# Nanobody substitutions against a Caenorhabditis PLC-beta PH domain-containing protein

A helical tyrosine marks this site on the target, a PLC-beta PH domain-containing protein from Caenorhabditis. The site also includes hydrophobic strand residues and positively charged arginines and lysines. The binder is a 121-residue nanobody. All structures and binding effects here are computed, so they are plausible estimates rather than measurements.

Target sequence: MASKKAIPSCLTDGELRFFKYEDGTNSMSRLDKLVRLQIDPKPYILYWRYKDKMVFKAKELSNEKNYLYLERIYDVRVGKPTDFELGPNEKSYERNFLTVVSGSSITNLKFTHFVYLGKEEKSLHAFSDALFNLVQRTKREEHGLLYHFKKKRVSLF

Starting binder: QVQLQESGGGLVQAGGSLRLSCAASGRISDYALMGWYRQAPGKERELVATIWYNGATIYADSVRGRFTIARDNAKNTVYLQMNSLNPEDTAVYYCNALGDDPDTDWYTWYWGQGTQVTVSS

In silico complex, binder last:
């Protein structure tokens, strides 16, 4: 992070609104799934904030994480998810999916899905492109919390 | 200040059809989602259908194939065409819209007052 291009504001400001999509749910109308998606200032993680604070507390109690390490992200995709069969509703809004592919190895991948709620598809694509570029930069610069642990260095938020 | 006004409810025989309309005070293209929910006595309010700014649609499984949601931007109105009605469709139907909350930086739902649909057997 020494001398860097500015990180695009769409990643830092959390302006884009999404539903957090979970496998087997058709509950796209629920405010308890409404999130904002952004990165931390360092950056180390992609995280999401729930509109409903009670939902966040319930997830915290169940140890369900609301973040992903940037260094563990392999791909960022817009459009039709490929890791599950879409129902008729999902097919109708498939263009609005954002999928973050992450994991500890290529044999242990996790697919995290969000559904973009804004009116400007250009904004979704710009967010996806910016996030993917930041992920690639993070790996190229070996900038990440888990990387620092491997080098026996720790940088906390 | 968002106002939604439903119309088109009433009494209909099983197997019949009804078309609900929802007029909005703002431009319907300015909302992320608009749609219909229903509430039968003693039950929770449930999704019927929504339509997105870009024309994508969501239907409850119980109404798919029988109900069609559509919007007319020129008339600033969202419609719910309800075909093959059965008594289990009896409920108060509410129009809603998902849009910016002026008091926060989040989206919120705006609701109409509801219109009664009664399907006799």
């Amino acid at each position: 992070m020494a001398s860097k291009k500015a990180i695009p504001s769409c990643l830092t400001d959390g302006e884009l609104r999404f539903f957090k999509y979970e496998d087997g749910t058709n509950s796209m109308s629920r405010l308890d799934k409404l999130v904002r998606l952004q990165i931390d200032p360092k950056p180390y993680i992609l995280y999401w904030r729930y509109k409903d604070k009670m939902v966040f507390k319930a997830k915290e109690l169940s140890n369900e994480k609301n973040y992903l390490y940037l260094e563990r992200i392999y791909d960022v995709r817009v459009g039709k998810p490929t890791d599950f069969e879409l129902g008729p509703n999902e097919k109708s809004y498939e263009r609005n999916f954002l999928t973050v592919v992450s994991g500890s190895s290529i044999t242990n991948l996790k697919f995290t899905h969000f559904v973009y709620l804004g009116k400007e598809e250009k904004s979704l694509h710009a967010f996806s492109d910016a996030l993917f570029n930041l992920v690639q930069r993070t790996k190229r610069e070996e900038h990440g919390l888990l990387y620092h642990f491997k080098k026996k260095r720790v940088s906390l938020f | 200040q968002v106002q939604l006004q439903e119309s088109g409810g009433g009494l209909v025989q099983a197997g019949g059809s009804l078309r609900l309309s929802c007029a909005a005070s703002g431009r319907i293209s300015d909302y992320a989602l608009m749609g219909w929910y229903r509430q039968a006595p003693g039950k929770e309010r449930e999704l019927v259908a929504t339509i997105w700014y870009n024309g994508a649609t969501i239907y409850a499984d119980s109404v798919r194939g029988r109900f069609t949601i559509a919007r007319d931007n020129a008339k600033n109105t969202v419609y719910l065409q309800m075909n093959s009605l059965n008594p289990e469709d009896t409920a108060v139907y509410y129009c809603n819209a998902l849009g910016d909350d002026p008091d926060t930086d989040w989206y919120t739902w705006y609701w109409g007052q509801g219109t009664q649909v009664t399907v006799s057997s």

Numbering is sequential along each chain, not an antibody scheme. In the starting design, CDR2 lies against target Met28, Asn89, Tyr93 and Asn96, while CDR3 meets target Arg17, Arg36 and nearby strands. Each mutant is made from, and compared with, the working design, meaning the best so far.

## Leu98 to Ile

The bottom line on Leu98 to Ile is poorer predicted binding. In CDR3, leucine grazes target Phe19, Leu31 and Leu117, whereas isoleucine brushes only Leu117. Elsewhere, binder Ala32 gains contact with Leu117, and binder Asn54 loses its hydrogen bond to target Asn96. Isoleucine branches closer to the backbone, which may limit its reach into this hydrophobic patch. Leu98 stays.

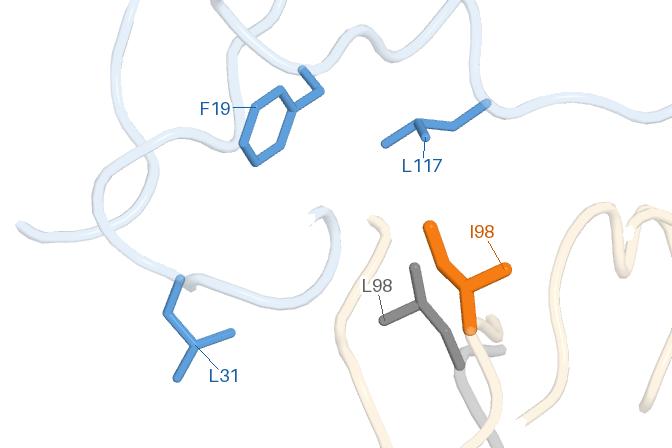
Binder Leu98 to Ile, with the old side chain in gray, the new one in orange, and target Phe19, Leu31 and Leu117 in blue. Dashes in these pictures mark polar contacts in a single prediction; the text goes by what most predictions agree on, which may be fewer bonds.

## Tyr31 to Phe

The Tyr31 to Phe mutant looks like a better binder than the working design in the prediction. This CDR1 tyrosine only skims target Lys119, and phenylalanine makes no lasting contact. Elsewhere, binder Ala32 settles on target Leu117, framework Leu47 meets target Met28, and binder Thr108 hydrogen-bonds to target Lys51. Binder Tyr37 and Trp109 let go of target Ser29. Any benefit of removing the hydroxyl therefore seems indirect, perhaps through how the loop sits. Phe31 joins the working design.

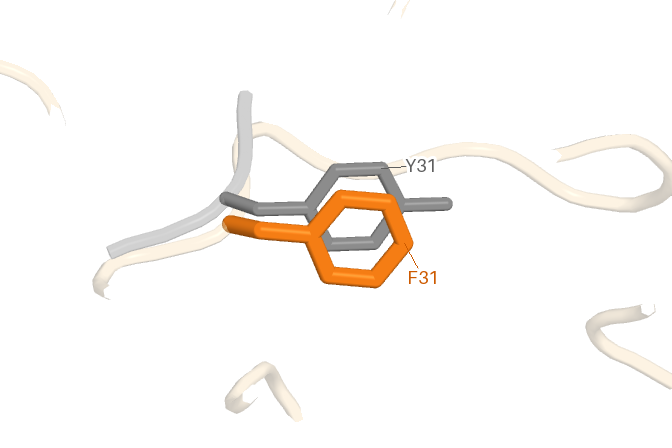
Binder Tyr31 to Phe, with no target residue near enough to be drawn.

## Ser29 to Asp

If the binder is given Ser29 to Asp, it is expected to bind about as well as before. Neither side chain holds a steady target contact from this CDR1 position, so the added negative charge apparently finds no partner. Ser29 is kept.

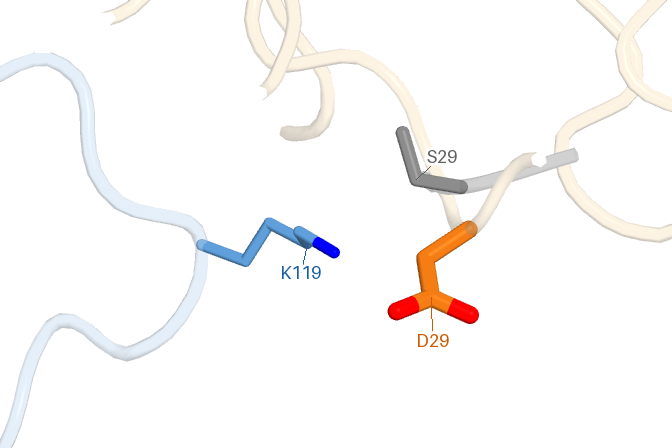
Binder Ser29 to Asp, shown with target Lys119.

## Ile58 to Pro

Against the working design, Ile58 to Pro likely loses on predicted binding. This CDR2 isoleucine rests against target Met28, Leu31, Asn89 and Tyr93. Proline keeps Asn89 and Tyr93 but misses Met28 and Leu31, and neighbouring binder Thr57 loses its hydrogen bonds to target Ser92. Despite new contacts elsewhere, the compact ring probably leaves hydrophobic surface uncovered and may constrain the backbone awkwardly. Ile58 stays.

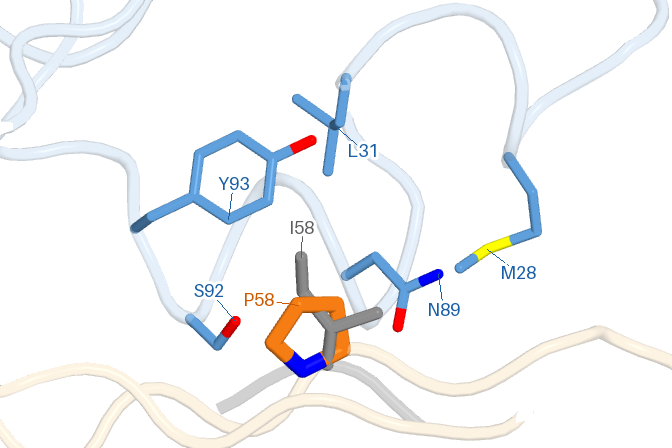
Binder Ile58 to Pro, among target Met28, Leu31, Asn89, Ser92 and Tyr93.

## Leu98 to Val

Leu98 to Val is predicted to be a large setback. In the current working design, leucine sits against target Phe19, Leu34 and Leu117, while valine just grazes Leu34. The contacts of binder Ala32 with target Leu117 and binder Leu47 with target Met28 also disappear. Valine branches early like isoleucine and is shorter still, supporting the idea that reach matters here. Leu98 is retained.

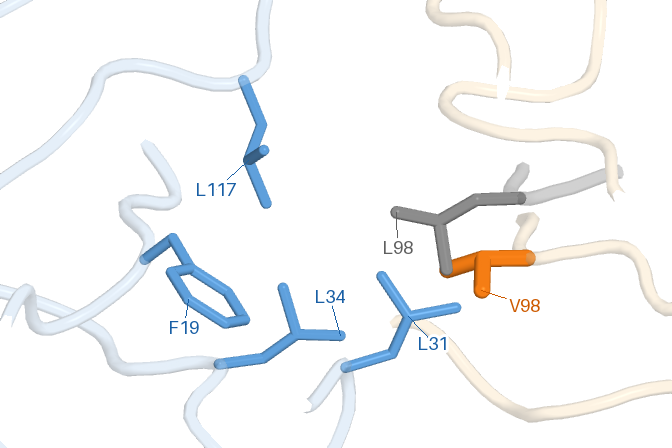
Binder Leu98 to Val, facing target Phe19, Leu31, Leu34 and Leu117.

## Asn54 to Ile

For Asn54 to Ile, the computed verdict is weaker binding. This CDR2 asparagine hydrogen-bonds to target Asn96 and Glu121, and makes a backbone hydrogen bond with Arg95. Isoleucine gives these up and leans on target Lys119. An amide can both donate and accept hydrogen bonds, and a hydrocarbon side chain seems a poor replacement among these polar helix residues. Asn54 stays.

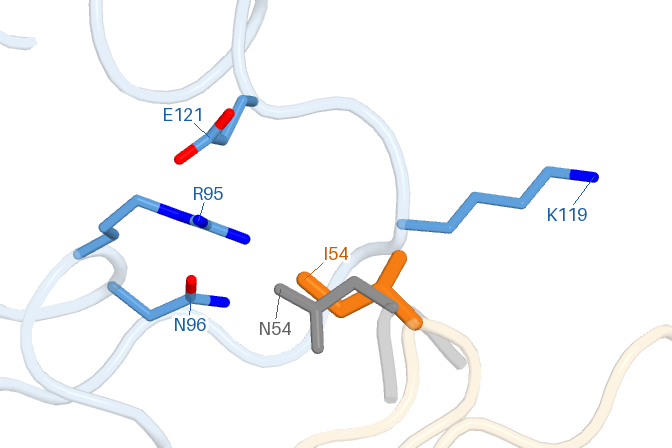
Binder Asn54 to Ile, near target Arg95, Asn96, Lys119 and Glu121.

## Trp106 to Gln

As modelled, the Trp106 to Gln mutant looks like a far worse binder than the working design. The CDR3 tryptophan spreads across target Leu34, Val35, Arg36, Arg49, Tyr50 and Lys51, whereas glutamine merely brushes Lys51. Some CDR2 contacts vanish too, including binder Trp52 against target Val115. The broad indole probably anchors the loop on these strands in a way that a slim polar chain cannot. Trp106 is kept.

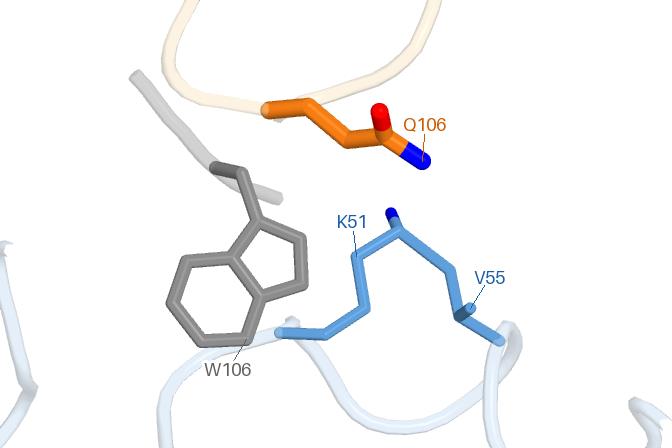
Binder Trp106 to Gln, with the old binder overlaid on the new pose and target Lys51 and Val55 drawn.

## Ile58 to Leu

Given Ile58 to Leu, the binder is expected to bind much more weakly. Leucine still meets target Met28, Asn89 and Tyr93 but misses Leu31. Binder Asn54 loses its hydrogen bonds to target Asn96 and Glu121, while binder Tyr53 gains bonds to the backbone of target Gly118 and Lys119. The different branching may shift CDR2, though the local contacts hardly explain so large a drop. Ile58 remains.

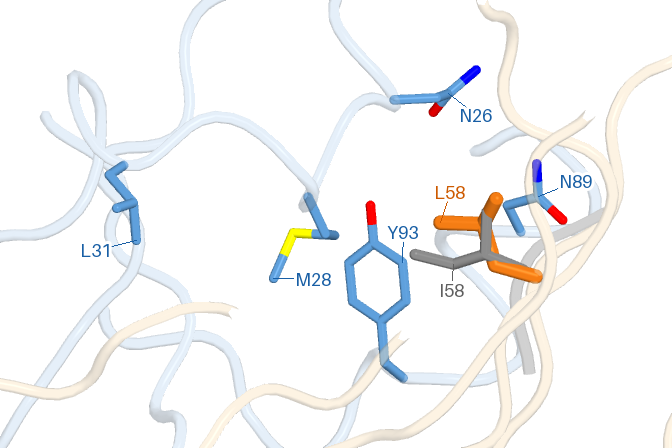
Binder Ile58 to Leu, among target Asn26, Met28, Leu31, Asn89 and Tyr93.

## Tyr59 to Gln

Tyr59 to Gln likely trails the working design in predicted binding. Either residue makes the backbone hydrogen bond from this CDR2 position to target Asn89, so the direct contact does not explain the loss. Binder Leu47, Asn54 and Thr57 lose contacts with target Met28, Glu121 and Ser92, respectively, which suggests that the ring helps position its surroundings. Tyr59 stays.

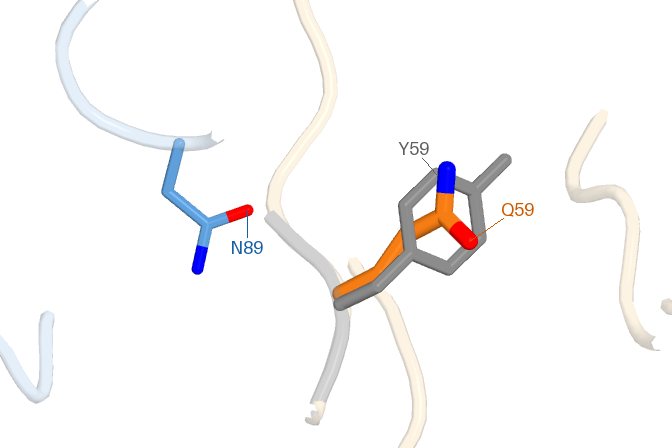
Binder Tyr59 to Gln, beside target Asn89.

## Leu33 to Phe

Leu33 to Phe is likely a major step backward in the model. This CDR1 leucine lies against target Phe19 and Leu117. Phenylalanine keeps Leu117 but trades Phe19 for Met28, while binder Ala32 parts from Leu117 and binder Leu47 from Met28. The rigid, larger ring may crowd a space that leucine already fills. Leu33 is retained.

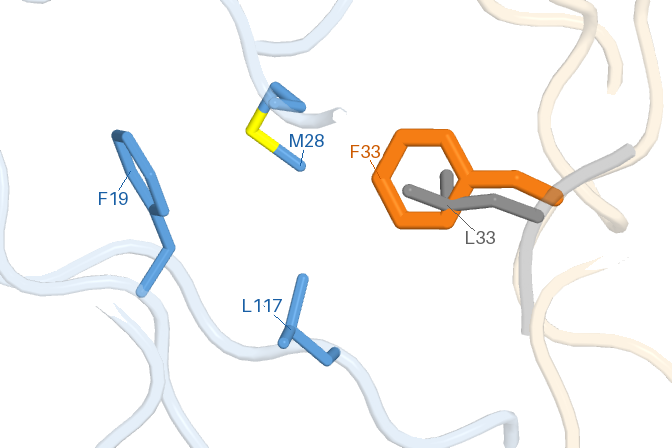
Binder Leu33 to Phe, with target Phe19, Met28 and Leu117.

## Leu98 to Phe

The upshot of Leu98 to Phe is poorer predicted binding. Phenylalanine preserves leucine's contacts with target Leu34 and Leu117 but loses Phe19. Binder Leu33 also leaves Phe19, and binder Ala32 leaves Leu117. Reach alone is evidently not enough, and a flat ring may disturb the neighbours sharing this patch. Leu98 stays.

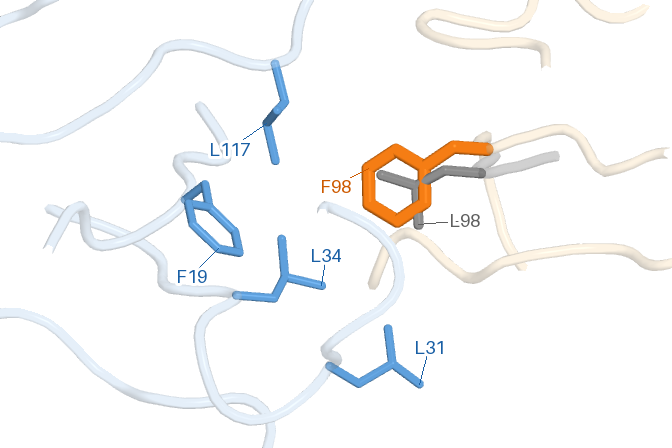
Binder Leu98 to Phe, facing target Phe19, Leu31, Leu34 and Leu117.

## Leu98 to Met

The Leu98 to Met mutant looks neither better nor worse than the working design in the prediction. Methionine holds target Phe19 but gives up Leu34 and Leu117. Binder Trp109 gains contact with target Leu31, and nothing is lost elsewhere. A long, flexible chain plausibly adapts where early branching or a ring does not. With no clear gain, Leu98 is kept.

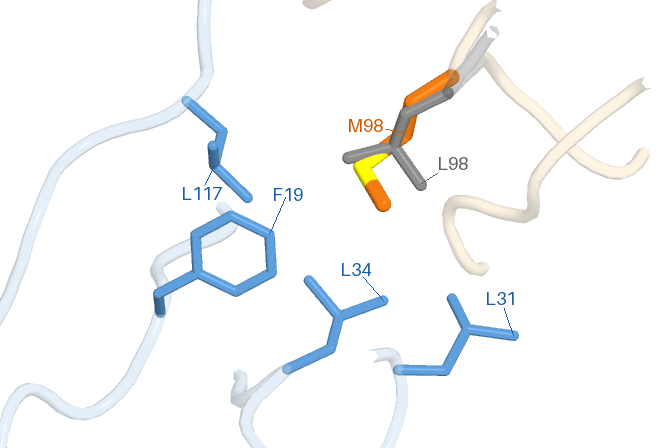
Binder Leu98 to Met, shown with target Phe19, Leu31, Leu34 and Leu117.

## Trp52 to Phe

With Trp52 to Phe, the binder is expected to bind the target better. In the working design, this CDR2 tryptophan lies against target Tyr93 and Val115. Phenylalanine keeps those contacts and adds Asn96, with no changes elsewhere. The smaller aromatic ring appears to fit more comfortably between helix and strand. Phe52 is carried forward alongside Phe31.

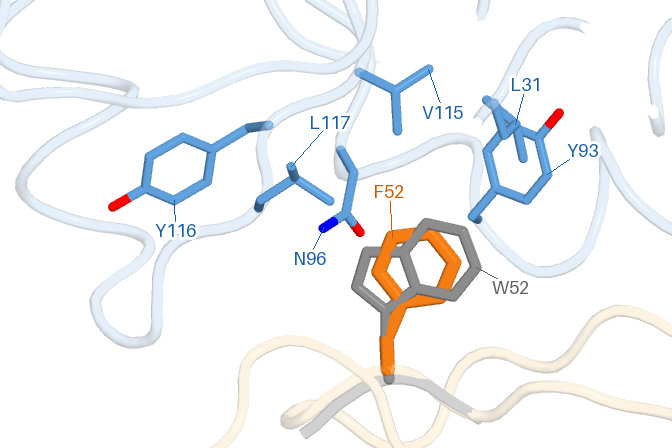
Binder Trp52 to Phe, among target Leu31, Tyr93, Asn96, Val115, Tyr116 and Leu117.

## Phe52 to Pro

Against the working design, Phe52 to Pro likely loses heavily on predicted binding. Proline abandons target Tyr93, Asn96 and Val115 and only skims Met28. Nearby, binder Asn54 no longer rests on target Arg95, and binder Thr57 loses a hydrogen bond to target Ser92. Proline presumably leaves the aromatic ring's space empty and may also distort CDR2. Phe52 stays.

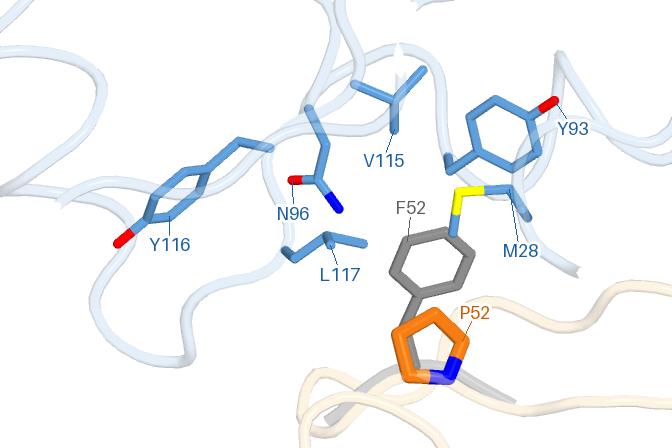
Binder Phe52 to Pro, with target Met28, Tyr93, Asn96, Val115, Tyr116 and Leu117.

## Ile58 to Glu

Ile58 to Glu is predicted to be a severe setback. Glutamate stays against target Asn89 and Tyr93 and forms hydrogen bonds to Ser27 and Tyr93, but it loses Met28 and Leu31. Binder Phe52 also comes away from target Val115. The new bonds probably cannot repay the cost of placing a charge against hydrophobic surface. Ile58 is kept.

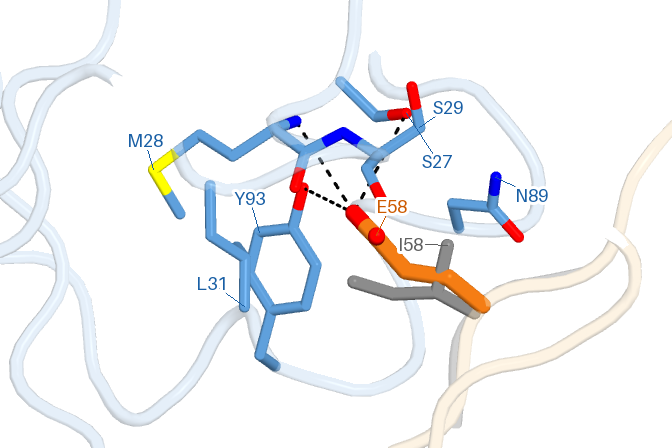
Binder Ile58 to Glu, among target Ser27, Met28, Ser29, Leu31, Asn89 and Tyr93.

## The resulting design and what the target favors

The best design carries Tyr31 to Phe and Trp52 to Phe. Its interface is modelled with confidence, and its predicted binding is far better than that of the starting design.

Final binder: QVQLQESGGGLVQAGGSLRLSCAASGRISDFALMGWYRQAPGKERELVATIFYNGATIYADSVRGRFTIARDNAKNTVYLQMNSLNPEDTAVYYCNALGDDPDTDWYTWYWGQGTQVTVSS

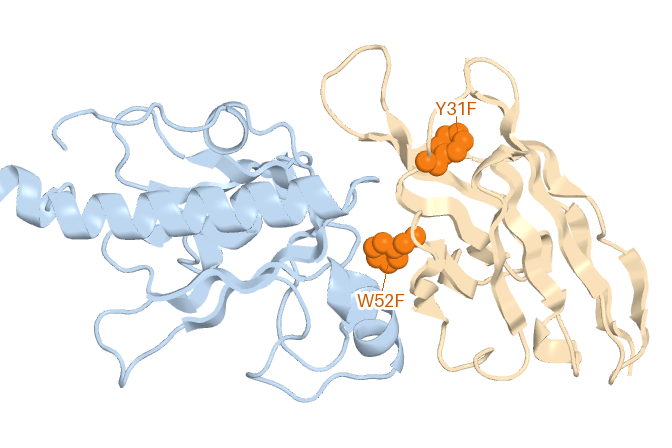
The whole final complex, with the target in pale blue, the binder in pale orange and the side chains that differ from the start as orange spheres.

Around target Tyr93, the predictions favor closely fitted hydrophobic side chains. Binder position 52 does best with phenylalanine, and position 58 with isoleucine, the only residue tried there that reaches target Leu31. Binder Asn54 supplies an amide for target Asn96 and Glu121. Binder Tyr59 and Phe31 are also preferred, apparently for indirect reasons.

On the strand side, the predictions favor the broad ring of binder Trp106. The patch around target Phe19, Leu34 and Leu117 suits leucine at binder position 33 and leucine or methionine at 98. Binder Asp30, Asp100 and Asp105 form salt bridges with target Lys119, Arg17 and Arg36, respectively, although no mutant tests them.

The predictions argue against proline at 52 or 58, glutamate or even leucine at 58, isoleucine at 54, and glutamine at 59 or 106. They also disfavor phenylalanine at 33 or 98 and early branching at 98. In these hydrophobic positions, the exact shape of a side chain appears to matter as much as its chemistry.